# A nanobody against a Papaver OTU ubiquitin thioesterase

The surface covered by this nanobody centred on a strand of the target, an OTU ubiquitin thioesterase from Papaver, together with the helices and loops beside it. The strand offered exposed backbone, tyrosine rings and an arginine, with acidic residues nearby. All structures and outcomes here were computed, not measured.

Target sequence: MEGVDGIMVRRSVPSDHSCLFSAIGYVMDHDRNKATELRQVIVQKVASDPTKYTEAFLEVSNEEYCSWIQNSNTWGGAIELSILSEYYQKEIAAYHTDNVRCYVYGEDQKYTEMVLLIYDGRHYDALAISQAYGVSEEFDQTVFPVQEDKSIGRVHELALDLVNEEAR

Starting nanobody sequence: QVQLQESGGGLVQAGGSLRLSCAASAAPGVTLNMGWYRQAPGKERAAAAAAWSGRLTYAADSVKGRFTISRDNAKNTVYLQMNSLKPEDTAVYYCAADNVLHPDKEYWGQGTQVTVSS

Predicted complex (target, then binder):
């Protein structure tokens, strides 16, 4: 029996080019205002390891990528989620509303916790478990244990239910 | 470049079972989401089941409890076990994959026909 009670809620972040970073800041640190800090984390990680972060991996040169991702008008995506998963030592699951797809970052690293995002093809928001509709965000659960069987229990089904409702 | 090869389709009586396989050939280090879609005559292609993580799977409501998806990461192969088949499961079944780091790049198999007779 999983110990998760409550409802899955979508927690909005500002609709701008930093939304991925704002959503990550919320689920990881309960702080929507981490975009500048997280872009710098990515730059430091990528610049310091060019043998991992090659042009083949990045699809542009390491130097071009670092310049590009520092710009606040630049959208984050899959590569940034992969890096942030390693930085936080947690799996990140991005649930897409336009297709029934979920992308999991960090799954081969045996992390014991996962955070969840929702994505509609343009915008990222955070997912959380709340006790009930109308309860303050300060009581959100955003970090979920990955069980010994590698599942996250009914949290996955709650996320899928919300994704199906949003796709309507 | 990723290539997908489906196998295991065919004709089966209602109540029967089939197991589909989809083997992916990909460069080393490529991580793939893989899943099964189906297209019945006169209908749009729709997701049947997917394996996104080792334990995060999906099955459409119409096949829950009857279809089970599994994955062998060492062989880069996904399987769809289809039990209690119904005539409405008749469709072309497509294996699909995308690269987790570059999800705008989708790859599709040629499809395998499943026909369920009443």
């Amino acid at each position: 029996m999983e110990g998760v009670d409550g409802i899955m809620v979508r927690r909005s972040v500002p609709s701008d080019h930093s939304c991925l970073f704002s959503a990550i800041g919320y689920v990881m640190d309960h702080d929507r205002n981490k975009a500048t800090e997280l872009r710098q984390v990515i730059v430091q990680k990528v610049a310091s390891d060019p043998t991992k972060y090659t042009e083949a991996f990045l699809e542009v040169s390491n130097e071009e990528y670092c310049s590009w991702i520092q710009n606040s008008n630049t959208w984050g995506g899959a590569i940034e989620l992969s890096i942030l998963s390693e930085y936080y030592q947690k799996e990140i699951a991005a649930y897409h509303t336009d297709n029934v797809r979920c992308y999991v970052y960090g799954e081969d690293q045996k992390y014991t916790e996962m955070v969840l995002l929702i994505y509609d093809g343009r915008h990222y928001d955070a997912l959380a478990i709340s006790q009930a509709y109308g309860v303050s965000e300060e009581f959100d659960q955003t970090v979920f244990p990955v069980q010994e069987d590698k599942s996250i229990g009914r949290v996955h089904e709650l996320a899928l239910d919300l994704v199906n409702e949003e796709a309507r | 470049q990723v290539q997908l090869q489906e196998s295991g389709g065919g004709l089966v009586q209602a109540g029967g079972s089939l197991r589909l396989s989809c083997a992916a050939s990909a460069a080393p280090g490529v991580t793939l989401n893989m899943g099964w879609y189906r297209q019945a005559p006169g209908k749009e292609r729709a997701a049947a089941a997917a394996a996104w993580s080792g334990r995060l799977t999906y099955a459409a409501d119409s096949v829950k409890g009857r279809f089970t998806i599994s994955r062998d990461n060492a062989k880069n192969t996904v399987y769809l076990q289809m039990n209690s088949l119904k005539p409405e499961d008749t469709a072309v079944y497509y294996c699909a994959a995308d690269n987790v780091l570059h999800p705008d790049k989708e790859y599709w198999g040629q499809g395998t026909q499943v026909t369920v007779s009443s």

Numbering runs sequentially along each chain, without an antibody scheme. Every replacement was in the binder, and each design was built on and compared with the baseline, the best design up to that point.

## 1. Positions 52, 58 and 103

Carrying isoleucine in place of both Trp52 and Tyr58, and threonine in place of Pro103, the nanobody was predicted to bind more weakly than the baseline. Trp52 in CDR2 had lain across the target's Val100, Arg101, Cys102, His156 and Leu160, whereas Ile52 found no lasting contact. Ile58 covered much of that patch, and Thr103 still met the target's Tyr103. Losing the broad ring was a plausible cause, though not an isolated one.

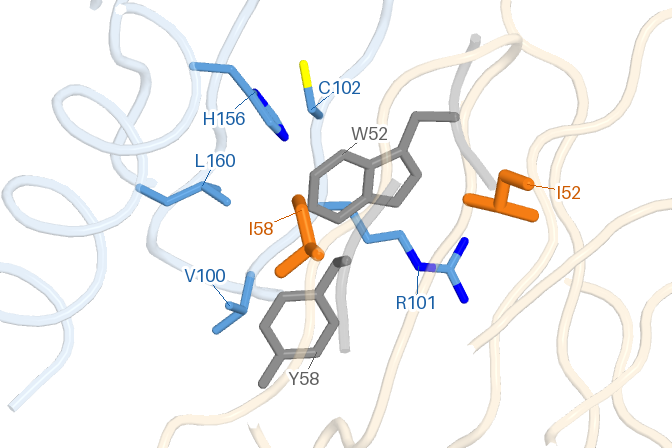
Isoleucine in place of Trp52 and Tyr58, with old side chains gray, new ones orange, and target Val100, Arg101, Cys102, His156 and Leu160 blue. The close-ups each come from a single predicted structure, whose polar contacts are dashed; only those that persist from model to model count as bonds in the text.

## 2. Positions 31, 105 and 106

With lysine in place of Thr31, threonine in place of Lys105 and aspartate in place of Glu106, the modelled hold tightened. CDR1 position 31, previously without a stable partner, formed a salt bridge to the target's Asp108. In CDR3, Asp106 kept the bridge to target Arg101, Thr105 gave up a marginal contact with target Glu59, and His102 gained a hydrogen bond to that glutamate. The credit could not be divided, and all three replacements entered the baseline.

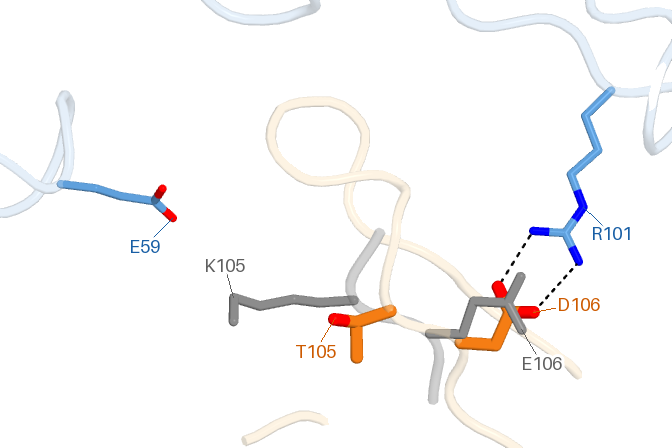
Aspartate in place of Glu106 and threonine in place of Lys105, with target Glu59 and Arg101.

## 3. Position 98

Phenylalanine in place of Asp98 was computed to be inconsequential. The CDR3 aspartate had made a salt bridge to target Arg101 and a hydrogen bond to target Tyr103. The ring rested against both instead, perhaps trading polar bonds for packing of similar worth. Asp98 stayed.

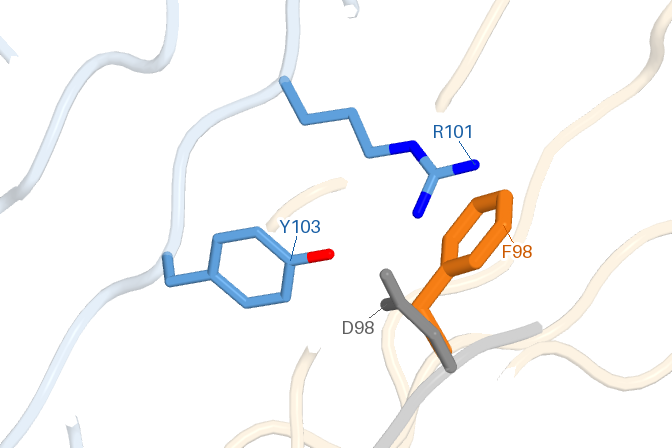
Phenylalanine in place of Asp98, with target Arg101 and Tyr103.

## 4. Positions 31 and 57

Given asparagine in place of Lys31 and leucine in place of Thr57, the nanobody was expected to be a weaker binder. Asn31 lost the bridge to target Asp108 and only grazed target Val104 and Glu107. Leu57 in CDR2 kept the backbone hydrogen bond to target His156. The lost bridge was the visible difference, but a cost from leucine could not be excluded.

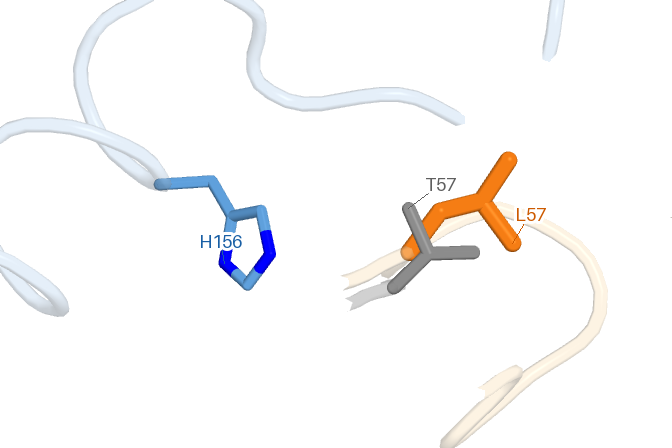
Leucine in place of Thr57, with target His156.

## 5. Positions 56 and 58

Glycine in place of Leu56 and histidine in place of Tyr58 left the predicted hold far looser. Leu56 had nestled among the target's Val104, Met114, Ile152 and His156, of which glycine only brushed the last. Position 58 was peripheral with either ring, and the binder's Trp52 lost touch with target Val100. Emptying a largely hydrophobic site probably contributed.

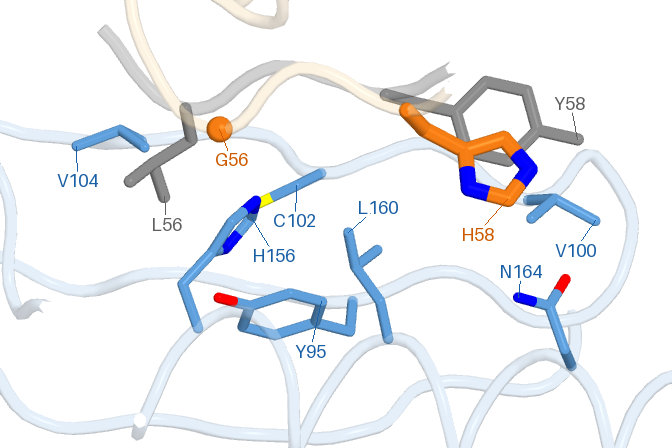
Glycine in place of Leu56 and histidine in place of Tyr58, with target residues including Val104, His156 and Leu160.

## 6. Positions 53, 56 and 101

The design with aspartate in place of Ser53, valine in place of Leu56 and tryptophan in place of Leu101 was computed to be strongly detrimental. Ser53 had touched target Val104, while Asp53 brought its negative charge close to target Glu107. The shorter Val56 met target Cys102 and His156 but lost leucine's other partners. Trp101 remained against target Phe57. Both repulsion and poorer filling may have mattered.

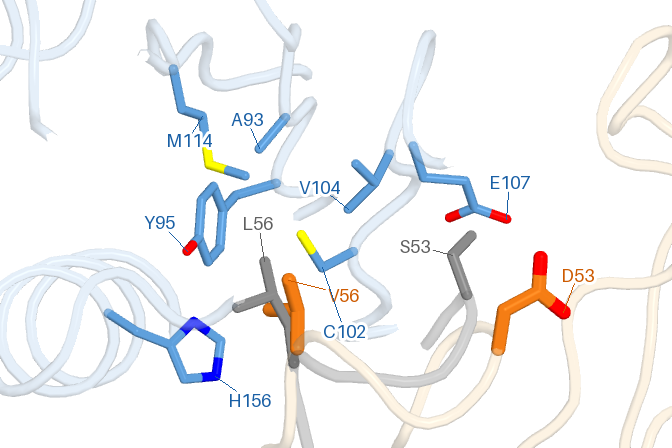
Valine in place of Leu56 and aspartate in place of Ser53, with target residues including Cys102, Val104, Glu107, Met114 and His156.

## 7. Position 101

Carrying only tryptophan in place of Leu101, the nanobody was predicted to bind more weakly. The larger CDR3 side chain kept target Phe57 and also reached target Ser82 and Tyr105, so the contacts did not explain the decline. It was smaller than in design 6, suggesting that the CDR2 replacements there had added a cost.

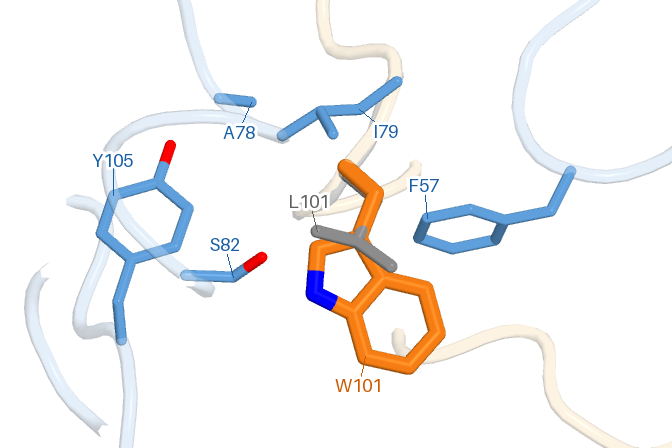
Tryptophan in place of Leu101, with target Phe57, Ala78, Ile79, Ser82 and Tyr105.

## 8. Position 57

With serine in place of Thr57, the modelled hold was neither tighter nor looser. The hydrogen bond to target His156 came from the binder's backbone and survived the loss of a methyl group. Thr57 was retained.

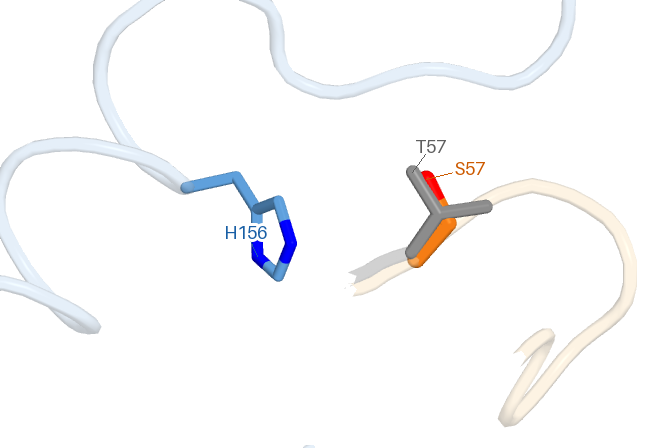
Serine in place of Thr57, with target His156.

## 9. Position 100

Alanine in place of Val100 was predicted to be detrimental. This CDR3 valine had leaned on the target's Tyr103 and Tyr105. Alanine kept the backbone hydrogen bond to Tyr105 but packed only against Tyr103, apparently too small to span both.

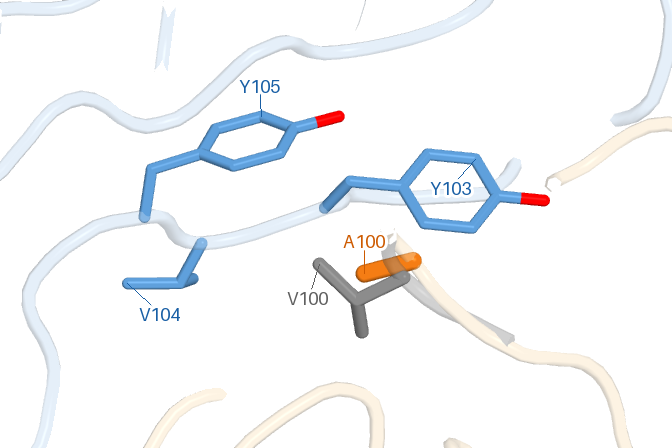
Alanine in place of the binder's Val100, with target Tyr103, Val104 and Tyr105.

## 10. Position 55

Carrying glycine in place of Arg55, the nanobody was expected to be a stronger binder. The arginine had lain against target Lys150, another positive side chain. Glycine scarcely contacted the target, while the binder's Ser53 gained a hydrogen bond to the backbone of target Val104. Charge relief or a freer CDR2 turn may have helped. Gly55 joined the baseline.

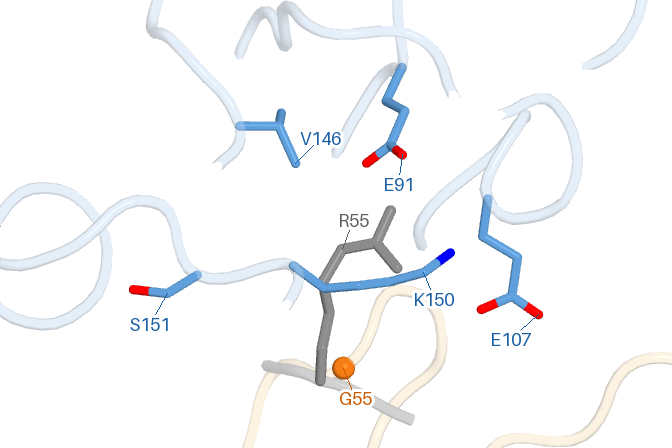
Glycine in place of Arg55, with target residues including Glu107 and Lys150.

## 11. Positions 52, 53 and 103

Leucine in place of Trp52, methionine in place of Ser53 and leucine in place of Pro103 made the computed hold much looser. Like isoleucine earlier, Leu52 kept none of tryptophan's contacts. Met53 touched target Cys102 but lost serine's hydrogen bond, and the bond from Gly54 to target Glu107 also vanished. Leu103 still met target Tyr103, so the damage appeared to centre on CDR2.

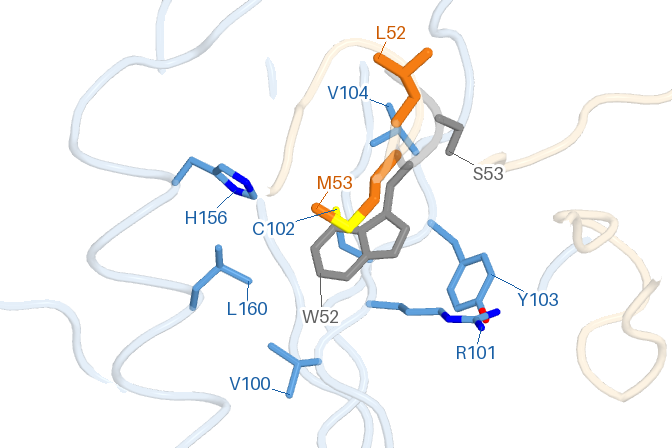
Leucine in place of Trp52 and methionine in place of Ser53, with target Val100 to Val104, His156 and Leu160.

## 12. Positions 100 and 102

Isoleucine in place of Val100 together with arginine in place of His102 was predicted to be beneficial. Ile100 preserved valine's contacts with both target tyrosines. Where histidine had hydrogen-bonded to target Glu59, the longer, charged arginine formed a salt bridge and also bonded to the backbone of target Ala56 and Phe57. Those bonds offered a likely explanation, although neither replacement was tested alone. Both were carried forward.

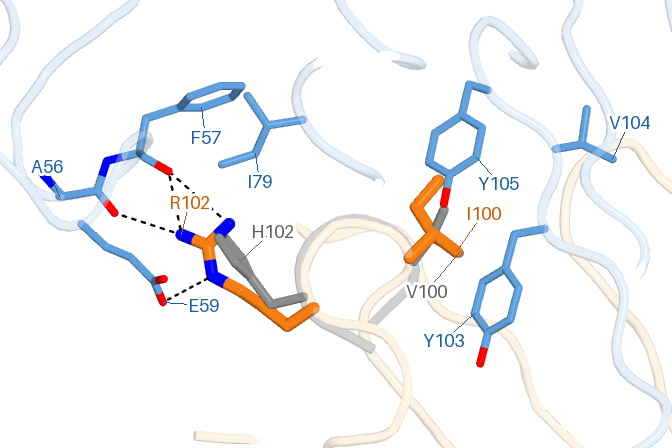
Isoleucine in place of Val100 and arginine in place of His102, with target residues including Ala56, Phe57, Glu59, Tyr103 and Tyr105.

## 13. Position 33

With valine in place of Asn33, the nanobody was predicted to bind far more weakly. Both CDR1 residues sat against target Tyr103, but only asparagine could hydrogen-bond through its side chain to the backbone of target Cys102. Valine probably left that backbone group covered and without a partner.

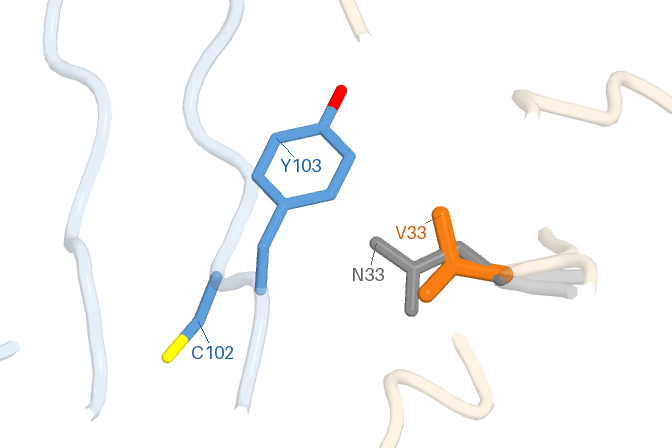
Valine in place of Asn33, with target Cys102 and Tyr103.

## 14. Position 31

Threonine in place of Lys31 left the modelled hold about the same. The salt bridge to target Asp108 gave way to a hydrogen bond and packing with target Glu107. The bridge therefore seemed dispensable here, which cautioned against crediting it alone for designs 2 and 4. Lys31 stayed.

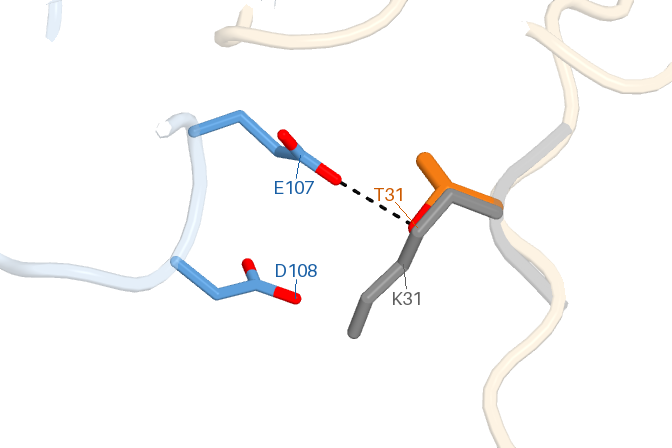
Threonine in place of Lys31, with target Glu107 and Asp108.

## 15. Positions 56 and 102

Proline in place of Leu56 and glycine in place of Arg102 were together computed to be severely detrimental. Leucine had contacted target Val104 and His156, and arginine had gripped the region around target Glu59. The new complex could not be modelled reliably, so neither new contacts nor the separate costs could be read.

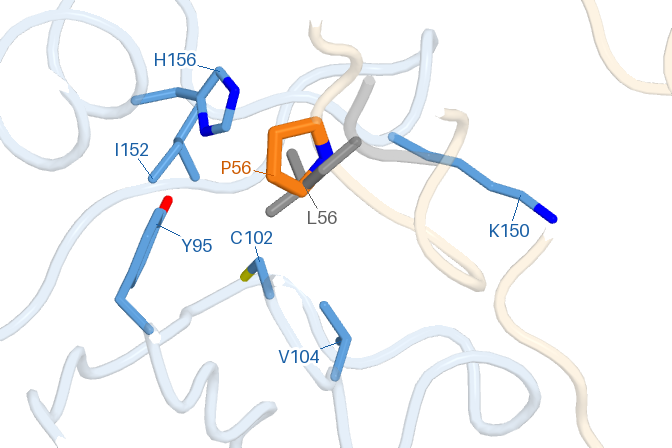
Proline in place of Leu56, with target residues including Val104, Ile152 and His156.

## 16. Position 100

Carrying leucine in place of Ile100, the nanobody was expected to be a weaker binder. Like alanine, leucine kept the backbone bond to target Tyr105 but stopped packing against it. The binder's Gly54 also lost its bond to target Glu107. Since leucine and isoleucine are the same size, branching close to the backbone seemed to matter.

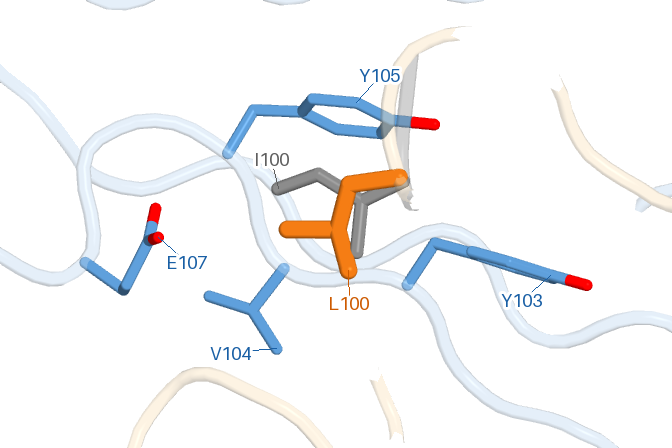
Leucine in place of Ile100, with target Tyr103, Val104, Tyr105 and Glu107.

## The best design

Design 12 was the best overall, with a confidently modelled interface and far better predicted binding than the start. It had gained Lys31, Gly55, Ile100, Arg102, Thr105 and Asp106.

Final sequence: QVQLQESGGGLVQAGGSLRLSCAASAAPGVKLNMGWYRQAPGKERAAAAAAWSGGLTYAADSVKGRFTISRDNAKNTVYLQMNSLKPEDTAVYYCAADNILRPDTDYWGQGTQVTVSS

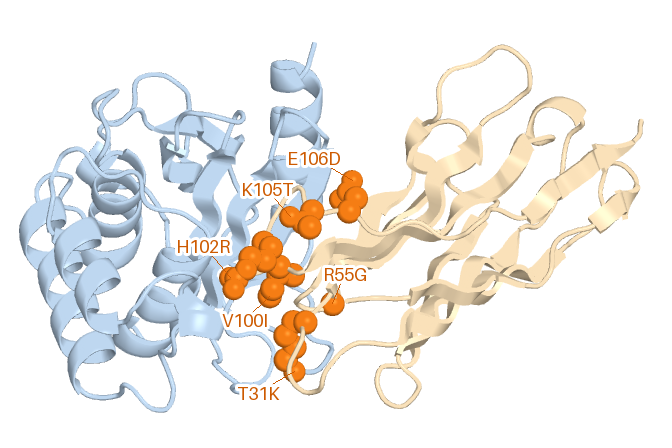
The final complex, with the target pale blue, the binder pale orange and side chains that differ from the start as orange spheres.

## What this target wants

The predictions favored a binder that satisfied the exposed strand and covered the hydrophobic surfaces beside it. The clearest single requirement was binder Asn33, bonded to the backbone of target Cys102. Binder position 100 was best served by valine or isoleucine, spanning target Tyr103 and Tyr105. Leucine was preferred to tryptophan at 101, and glycine to arginine at 55.

Combined replacements gave less direct support for a broad aromatic ring at binder position 52, a small hydrogen-bonding residue at 53, leucine at 56, and arginine at 102 facing target Glu59. Binder positions 31, 57 and 98 each tolerated an alternative.

The predictions argued against like charges near target Glu107 and Lys150, against shrinking binder residues 52, 56 or 100, and against adding bulk merely to gain contacts.